# Side-chain edits to a nanobody against an Arc family DNA-binding protein

The target is an Arc family DNA-binding protein from Acetobacteraceae, or possibly one domain of it. The site is a helical surface that mixes hydrophobic, polar and charged side chains, and the binder is a 113-residue nanobody. No experiments stand behind the structures or binding outcomes described here; all are computed predictions.

Target sequence: MATDDVQFRIRLNPHLKSRLENIAEEEGRSLNAEIARRLESSLDSFRYTKRDEWIDRLSGLNEWLLEIDEQMRRFSLMLPEVSSRPDMEKLLRPIIIAKMASLQKERDRLCDEEIHIRSKIRAYDNH

Starting nanobody: EVQLVESGGGVVQPGGSLRLSCVASRIIFRKSIMAWYRQTPGNQRDWLATILPNGASYYADSVKGRFTVSRDNAKNTVYLQMNSLRPEDTALYYCRDYTNGYWGQGTLVTVSS

In silico complex, binder last:
Amino acid sequence: MATDDVQFRIRLNPHLKSRLENIAEEEGRSLNAEIARRLESSLDSFRYTKRDEWIDRLSGLNEWLLEIDEQMRRFSLMLPEVSSRPDMEKLLRPIIIAKMASLQKERDRLCDEEIHIRSKIRAYDNH
Amino acid sequence: EVQLVESGGGVVQPGGSLRLSCVASRIIFRKSIMAWYRQTPGNQRDWLATILPNGASYYADSVKGRFTVSRDNAKNTVYLQMNSLRPEDTALYYCRDYTNGYWGQGTLVTVSS
């Protein structure tokens, strides 16, 4: 296999050619070098895809779920402490339960979203 | 009215196992935060374990690794699996519904030779 550069001709919009010539001049390269650099970069680059958006969303969901789980753990451990104090139990137990219920609801919503997103990624990957 | 009924207590030798059950009625059990406690004569009730509606569970250090709390929402039941029982585990065991603030009547566990 030859490793030498090959020559071929393409047609370019004159405005596009002029833009490339200006950039090449500014960067101190020939027109050919500027075009080759851009084509190589384009082939080496991965475009941000819909799959990438879903992966980023999953990462954010996971971080939020971990925070919710830590708060649930803290409240869960407060319940026996509050229950050992009859003077505080009547006031604080309902407050802690309400906060945990709110966290539970948000956790359920995020888990449903996670399942949905993972299903989309799986379908994407199977095509 | 809410009722919490514990069962499964009894006499067992050291090193043995028991499974306690607590059946709940007249509550939205699948949303309730449930716990197990135990009490020896002359002492306050000691917290043992808590289980959340989603199954997440937390344990007192004294029972971690030996006791496992679980739930079956279809049967409105919370369980306490007690393994490697010791004489100091002898107590009256109570189920608690933290969400609604109710206690069960207790089931007696005796661990003796």

Numbering runs sequentially along each chain and follows no antibody scheme. In the starting model, binder Ile33 in CDR1 rests on target Met100, and framework Trp47 lies against target Leu77 and Pro80. In CDR2, Leu52 meets target Met72, while Tyr58 covers target Arg73 and Ser76. CDR3 reaches target Leu79, Ser83, Glu89 and Arg93. Each candidate is made from, and compared with, the best design so far, called the working design.

## CDR3 position 98 and accompanying sites

The first candidate changes isoleucine 28 to threonine and tyrosine 98 to phenylalanine. Ile28, in CDR1, has no stable contact with the target, whereas Tyr98 lies against target Leu79 and forms a backbone hydrogen bond with target Arg93. Set against the working design, its binding is predicted to be worse. Thr28 also finds no lasting partner, and Phe98 keeps both interactions while adding target Pro80, so the contacts do not explain the loss.

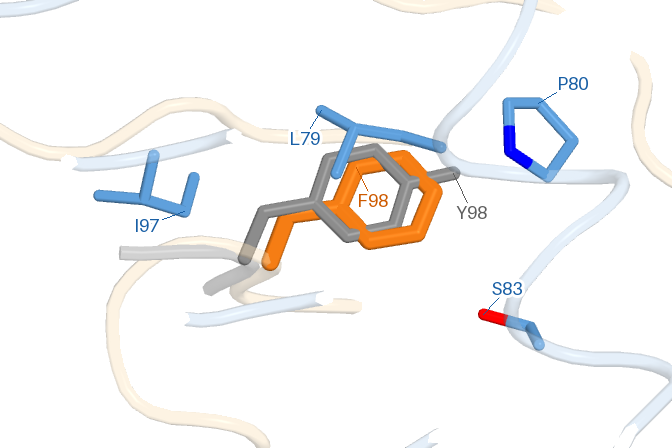
Tyrosine 98 to phenylalanine, with the old side chain in gray, the new one in orange, and target Leu79, Pro80, Ser83 and Ile97 in blue. Throughout, dashed lines are the polar contacts of just the one model drawn; the discussion ignores those that don't recur across predictions.

The next candidate changes tyrosine 98 to phenylalanine alone, removing only the hydroxyl from the ring beside target Leu79. After this edit, the binder is expected to show a large loss in affinity. It cannot be placed reliably on the target, which suggests that the hydroxyl matters even though the modelled hydrogen bond is a backbone one. Thr28 seems to soften the loss in the previous candidate, for no evident structural reason.

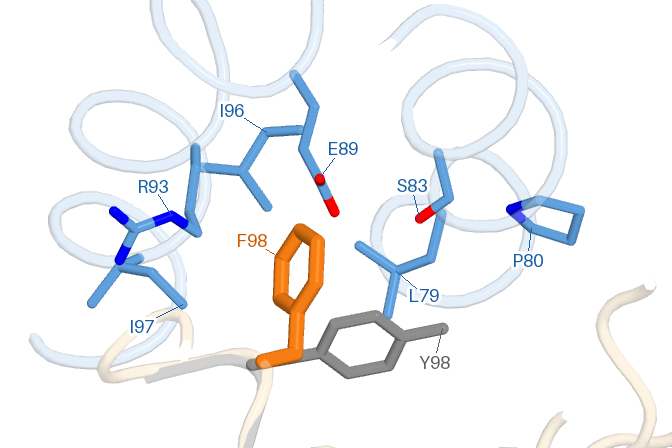
Tyrosine 98 to phenylalanine among target residues including Leu79, Ser83, Glu89 and Arg93.

Changing tyrosine 98 to aspartate puts a short, acidic side chain in place of the ring on target Leu79. The predicted verdict is unfavorable, though less so than for phenylalanine alone. No dependable complex emerges. Aspartate probably gives up hydrophobic packing, while its polarity may be partly acceptable near target Arg93.

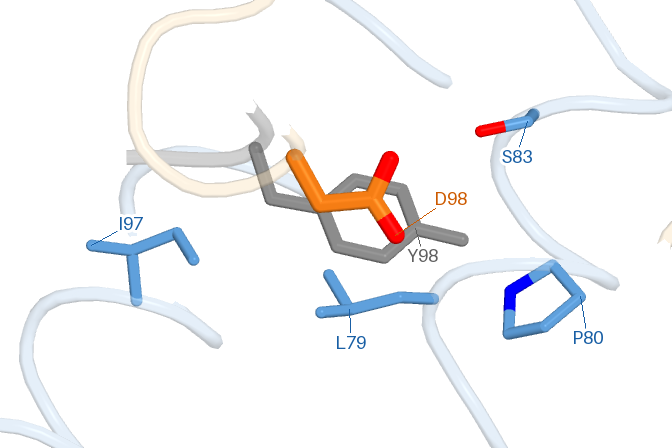
Tyrosine 98 to aspartate beside target Leu79, Pro80, Ser83 and Ile97.

Another candidate combines tyrosine 58 to phenylalanine, over target Arg73 and Ser76, with tyrosine 98 to leucine, next to target Leu79. With both in place, the modelled binder appears to underperform the working design by a wide margin. Its position on the target is uncertain. Both edits strip a polar group from the interface, but their effects cannot be separated here.

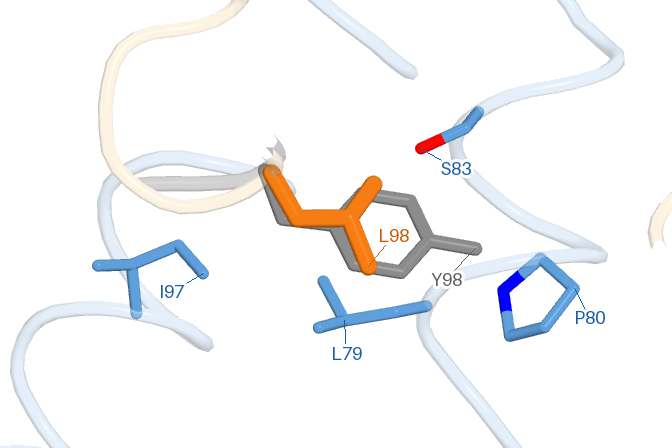
Tyrosine 98 to leucine with target Leu79, Pro80, Ser83 and Ile97.

Tyrosine 98 to phenylalanine is next paired with glycine 101 to glutamate. Tyr98 touches target Leu79 and Arg93, while Gly101, further along CDR3, only grazes that arginine. With these edits installed, the nanobody is predicted to be a far inferior binder. The bound arrangement is unresolved, and any attraction between glutamate and arginine apparently fails to offset the phenylalanine edit.

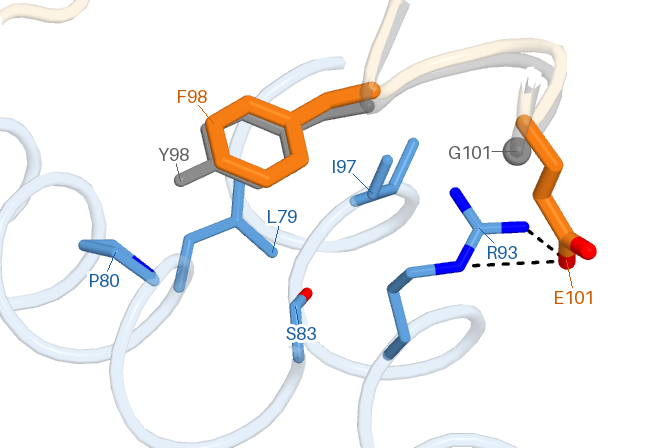
Tyrosine 98 to phenylalanine and glycine 101 to glutamate near target Leu79, Pro80, Ser83, Arg93 and Ile97.

## The CDR1 and CDR2 contacts and their CDR3 counterparts

The following candidate changes isoleucine 33 to alanine, at the contact with target Met100, and glycine 101 to leucine, at the fringe of target Arg93. The computed verdict is a large loss. The model offers no trustworthy placement. Alanine may leave the methionine poorly covered, or leucine may restrict a loop that relies on glycine's flexibility.

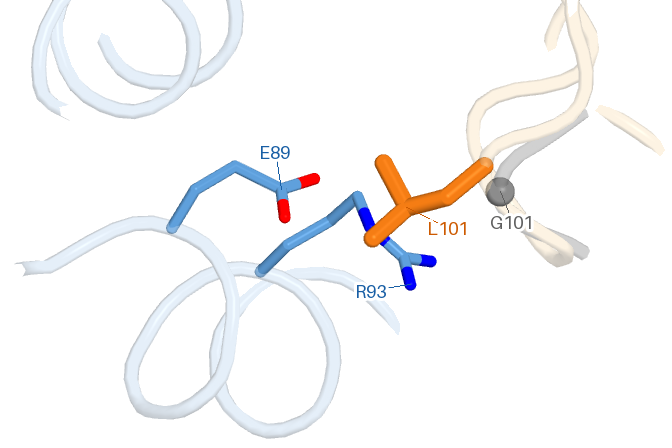
Glycine 101 to leucine, laid onto the earlier design's pose, with target Glu89 and Arg93.

Tyrosine 58 to phenylalanine is then tested alone, on the ring that covers target Arg73 and Ser76. Compared with the working design, its predicted binding is judged far worse. No clear binding mode remains. Because only the hydroxyl is removed, a ring with a polar tip probably suits this polar patch better than a purely hydrophobic one.

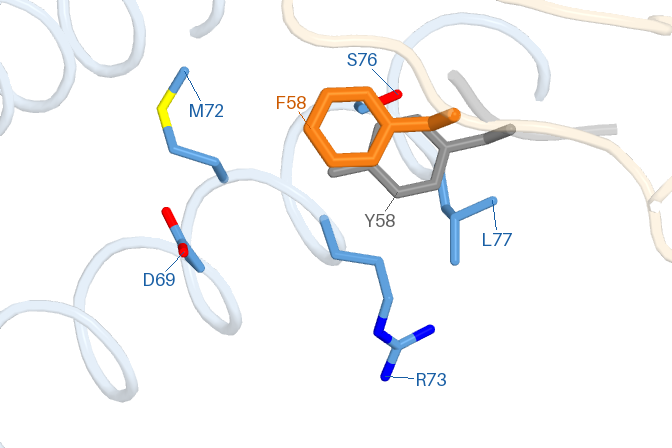
Tyrosine 58 to phenylalanine facing target Asp69, Met72, Arg73, Ser76 and Leu77.

Also in CDR2, leucine 52 to asparagine replaces the side chain resting on target Met72. After this edit, the binder is expected to lose much of its affinity. The complex is not modelled with confidence. Asparagine is close to leucine in size, so the likely cost lies in pressing a polar amide against a nonpolar methionine.

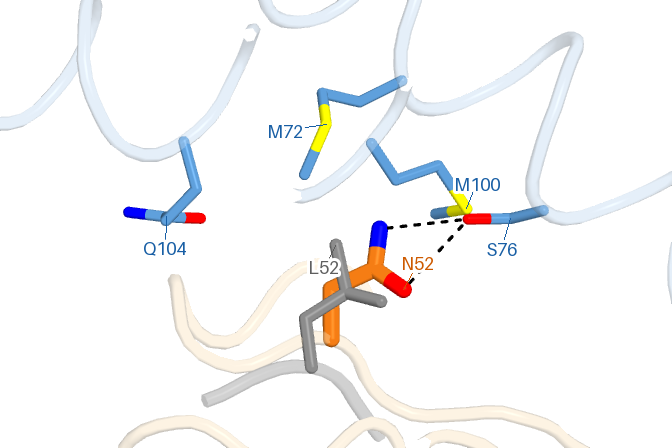
Leucine 52 to asparagine near target Met72, Ser76, Met100 and Gln104.

In CDR3, one candidate changes arginine 96 to tyrosine and tyrosine 98 to tryptophan. Arg96 forms a salt bridge with target Glu89 and a hydrogen bond with target Ser83, although it sits near the like charge of target Arg93; Tyr98 leans on target Leu79. The predicted verdict is strongly unfavorable. Without a reliable structure, the removal of the salt bridge and the bulk of tryptophan are both plausible causes.

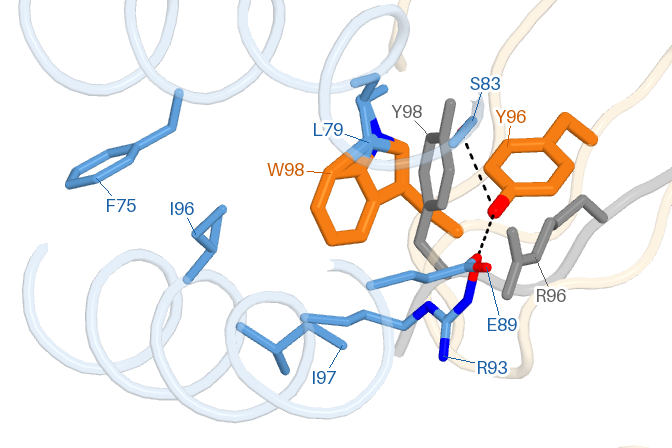
Arginine 96 to tyrosine and tyrosine 98 to tryptophan among target residues including Phe75, Leu79, Ser83, Glu89 and Arg93.

Asparagine 100 to serine shortens a CDR3 side chain that only brushes target Arg93. With serine in place, the binder is predicted to outbind the working design, and this candidate becomes the new working design. Ser100 touches the arginine just as lightly, so the contacts do not account for the gain. A smaller polar residue may simply let the loop settle more easily.

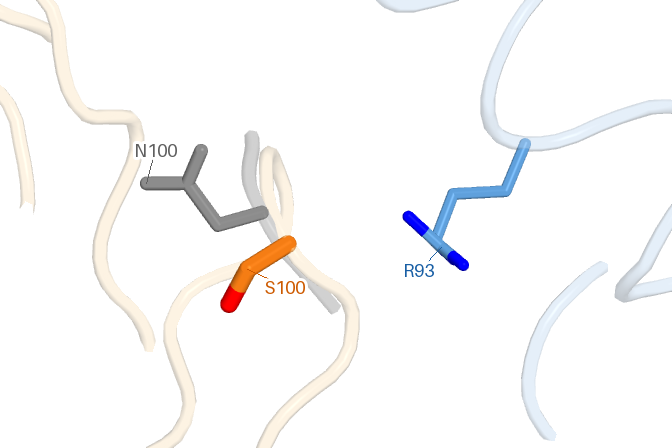
Asparagine 100 to serine beside target Arg93.

## The surfaces around target Arg73 and Ile97

With Ser100 carried forward, tyrosine 58 to valine exchanges the ring over target Arg73 and Ser76 for a short, branched side chain. The result is expected to be a much inferior binder. It adopts no convincing position on the target. Valine has neither the reach nor the hydroxyl of tyrosine, which is consistent with the phenylalanine result here.

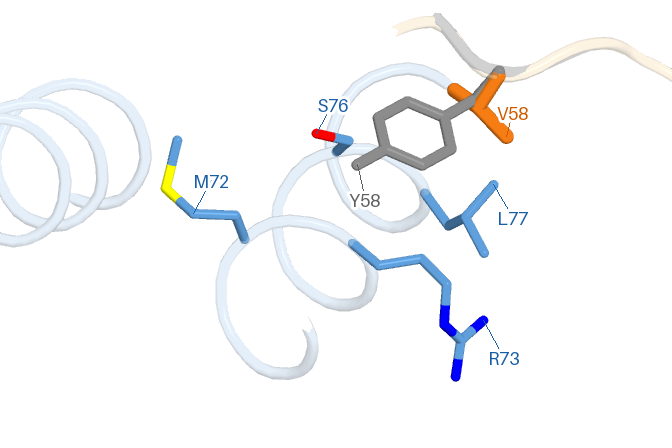
Tyrosine 58 to valine, laid onto the earlier design's pose, with target Met72, Arg73, Ser76 and Leu77.

The next candidate changes isoleucine 33 to tyrosine and threonine 99 to histidine. In the working design, Ile33 sits against target Ile97 and Met100, and Thr99 makes a backbone hydrogen bond with target Arg93. The computed verdict is a large loss. Yet those contacts survive, Tyr33 adds hydrogen bonds to the backbone of target Met100 and Ala101, His99 reaches target Ile97, and binder Trp47 picks up target Leu77. The contacts leave the loss unexplained, although accommodating the larger side chains may carry a cost.

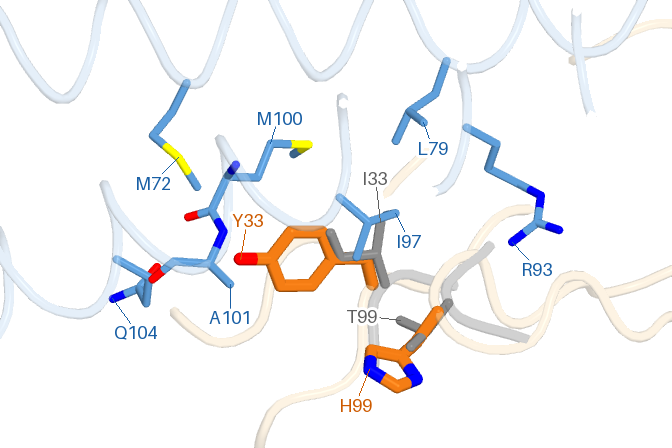
Isoleucine 33 to tyrosine and threonine 99 to histidine among target residues including Arg93, Ile97, Met100 and Ala101.

Tyrosine 58 to leucine and tyrosine 98 to valine together replace the ring on target Arg73 and Ser76 and the ring on target Leu79. Measured by the same prediction as the working design, binding is judged far worse. The nanobody has no well-defined placement. As with the phenylalanine edits, hydrophobic character alone seems insufficient, though neither edit is isolated.

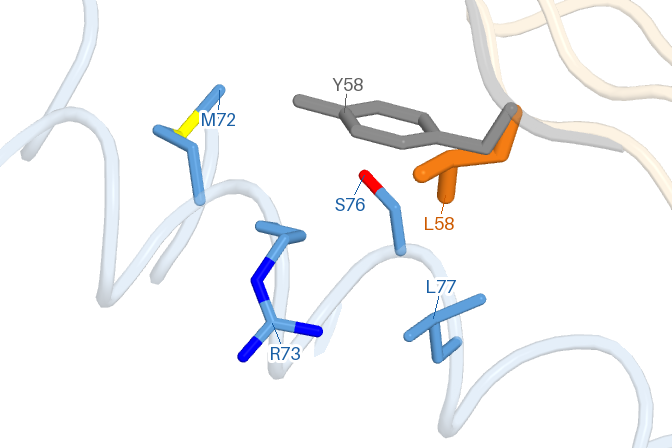
Tyrosine 58 to leucine, laid onto the earlier design's pose, near target Met72, Arg73, Ser76 and Leu77.

## CDR3 along target Arg93

Tyrosine 98 to asparagine and threonine 99 to lysine alter neighbors that both make backbone hydrogen bonds with target Arg93, with Tyr98 also touching target Leu79. After these edits, a large drop in affinity is predicted. New contacts cannot be assigned with confidence. Lysine may be repelled by the arginine, and asparagine may leave the leucine uncovered.

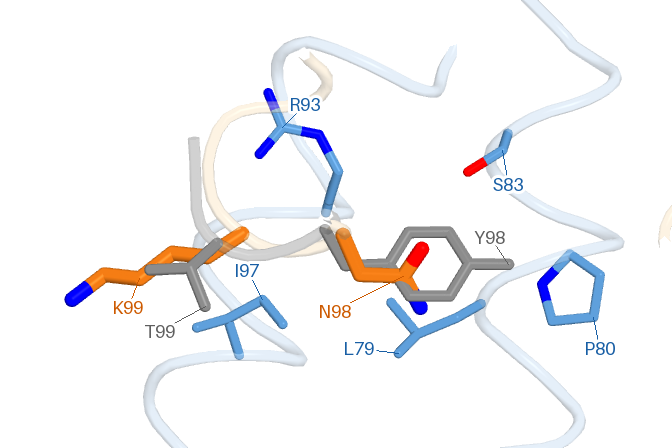
Tyrosine 98 to asparagine and threonine 99 to lysine, laid onto the earlier design's pose, with target Leu79, Pro80, Ser83, Arg93 and Ile97.

Tyrosine 98 to serine keeps a hydroxyl but removes the ring beside target Leu79. The predicted verdict is unfavorable. Ser98 retains the backbone hydrogen bond with target Arg93, binder Ser100 gains one to the same residue, and binder Trp47 gains contact with target Leu77. The packing against target Leu79 disappears, however, and that probably outweighs the additions.

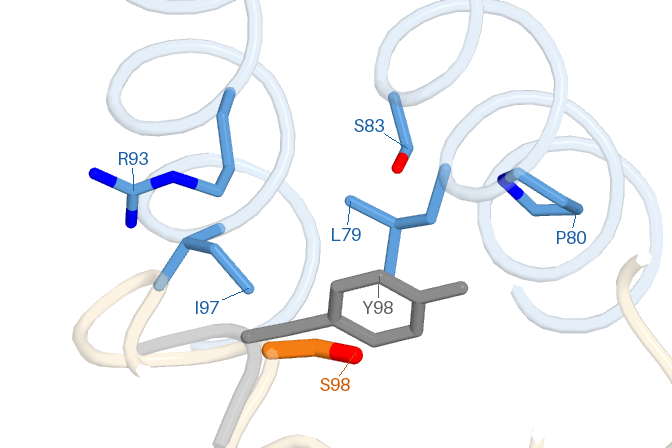
Tyrosine 98 to serine with target Leu79, Pro80, Ser83, Arg93 and Ile97.

Serine 100 to isoleucine enlarges the binder residue that skims target Arg93. With isoleucine in place, the modelled binder appears to underperform the working design. Ile100 gains a backbone hydrogen bond with the arginine, which does not explain a loss. Since serine is favored over both asparagine and isoleucine, small size may be what counts.

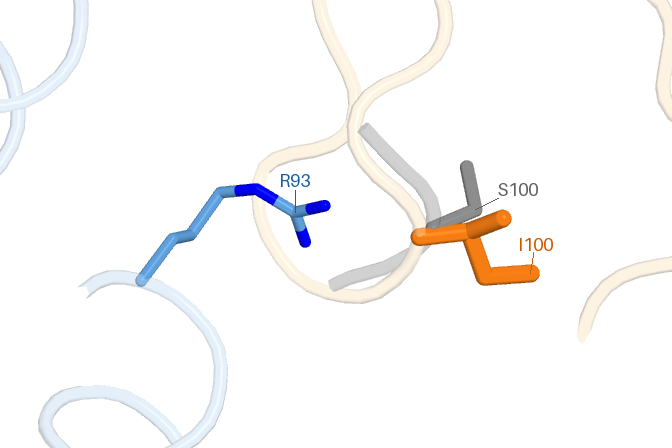
Serine 100 to isoleucine beside target Arg93.

## The CDR2 turn and CDR3

A further candidate combines asparagine 54 to tyrosine with tyrosine 98 to serine. Asn54, in CDR2, makes only glancing contact with target Gln104 and Arg107, while Tyr98 engages target Leu79 and Arg93. With both edits installed, the nanobody is predicted to be a superior binder, and it becomes the working design.

Tyr54 forms a hydrogen bond with target Asp69 and lies against target Met72 and Arg107. Ser98 only brushes target Leu79, Arg93 and Ile97. Elsewhere in the binder, Trp47 gains target Leu77, Ser100 gains a backbone hydrogen bond with target Arg93, and Arg96 loses its bond to target Ser83. Because Ser98 alone is unfavorable in the same background, the gain points to Tyr54, whose ring and hydroxyl probably reach partners that asparagine is too short to engage.

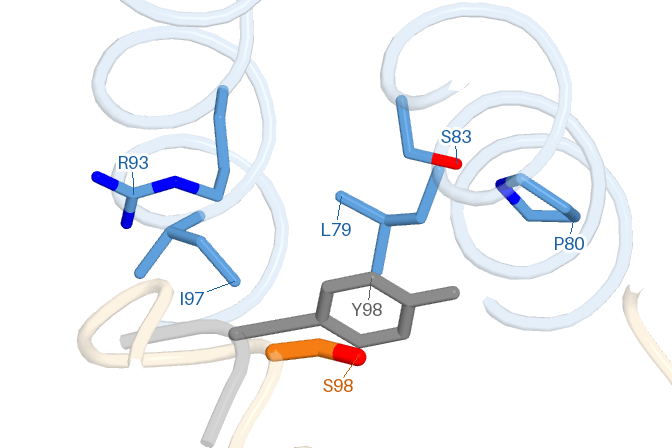
Tyrosine 98 to serine near target Leu79, Pro80, Ser83, Arg93 and Ile97.

Proline 53 to leucine and glycine 101 to serine are then made together. Pro53 rests on target Gln104, and Gly101 lies at the edge of target Arg93. The computed verdict is a large loss. No credible bound structure results. Proline and glycine both shape loop backbones, so either edit could displace neighboring contacts.

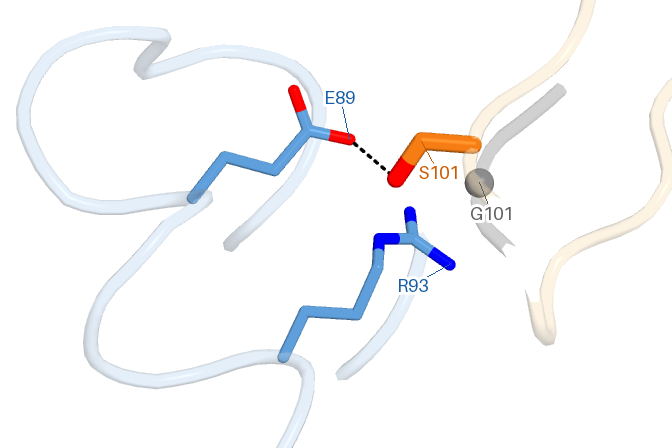
Glycine 101 to serine with target Glu89 and Arg93.

## The whole interface

The best design carries asparagine 54 to tyrosine, tyrosine 98 to serine and asparagine 100 to serine. It is predicted to bind far better than the starting nanobody, and its interface is modelled with moderate confidence.

Final nanobody: EVQLVESGGGVVQPGGSLRLSCVASRIIFRKSIMAWYRQTPGNQRDWLATILPYGASYYADSVKGRFTVSRDNAKNTVYLQMNSLRPEDTALYYCRDSTSGYWGQGTLVTVSS

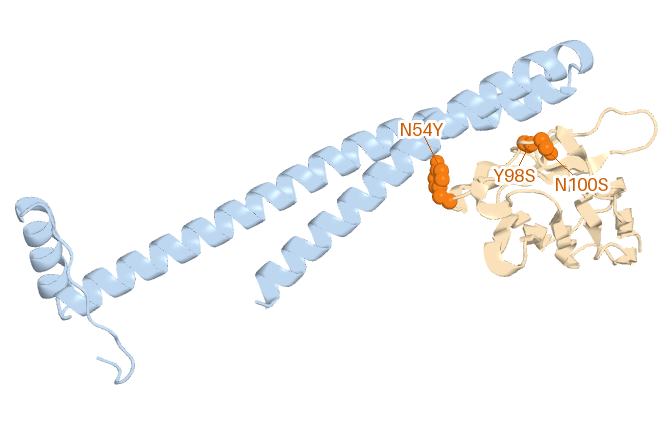
The whole final complex, with the target in pale blue, the binder in pale orange and the side chains that differ from the start as orange spheres.

The predictions favor tyrosine at binder positions 54 and 58, the first spanning target Asp69, Met72 and Arg107 and the second covering target Arg73 and Ser76. They also favor hydrophobic Leu52 against target Met72. The favored design retains Ile33 on target Met100, Pro53 on target Gln104, Arg96 paired with target Glu89, and Gly101, although these are only ever edited in combination. The unedited framework contributes Trp47, on target Leu77 and Pro80, and Tyr37, hydrogen-bonded to target Ser83.

In CDR3, Thr99 and Ser100 hold target Arg93 through backbone hydrogen bonds, and a small polar residue is preferred at binder position 100. At position 98, tyrosine is favored over every single replacement tried; serine is carried forward only alongside Tyr54, and the pairing of Tyr54 with Tyr98 is untested. The predictions disfavor purely hydrophobic replacements at binder positions 58 and 98, a polar amide at 52 and bulk at 100, and they do not consistently reward a design merely for adding contacts.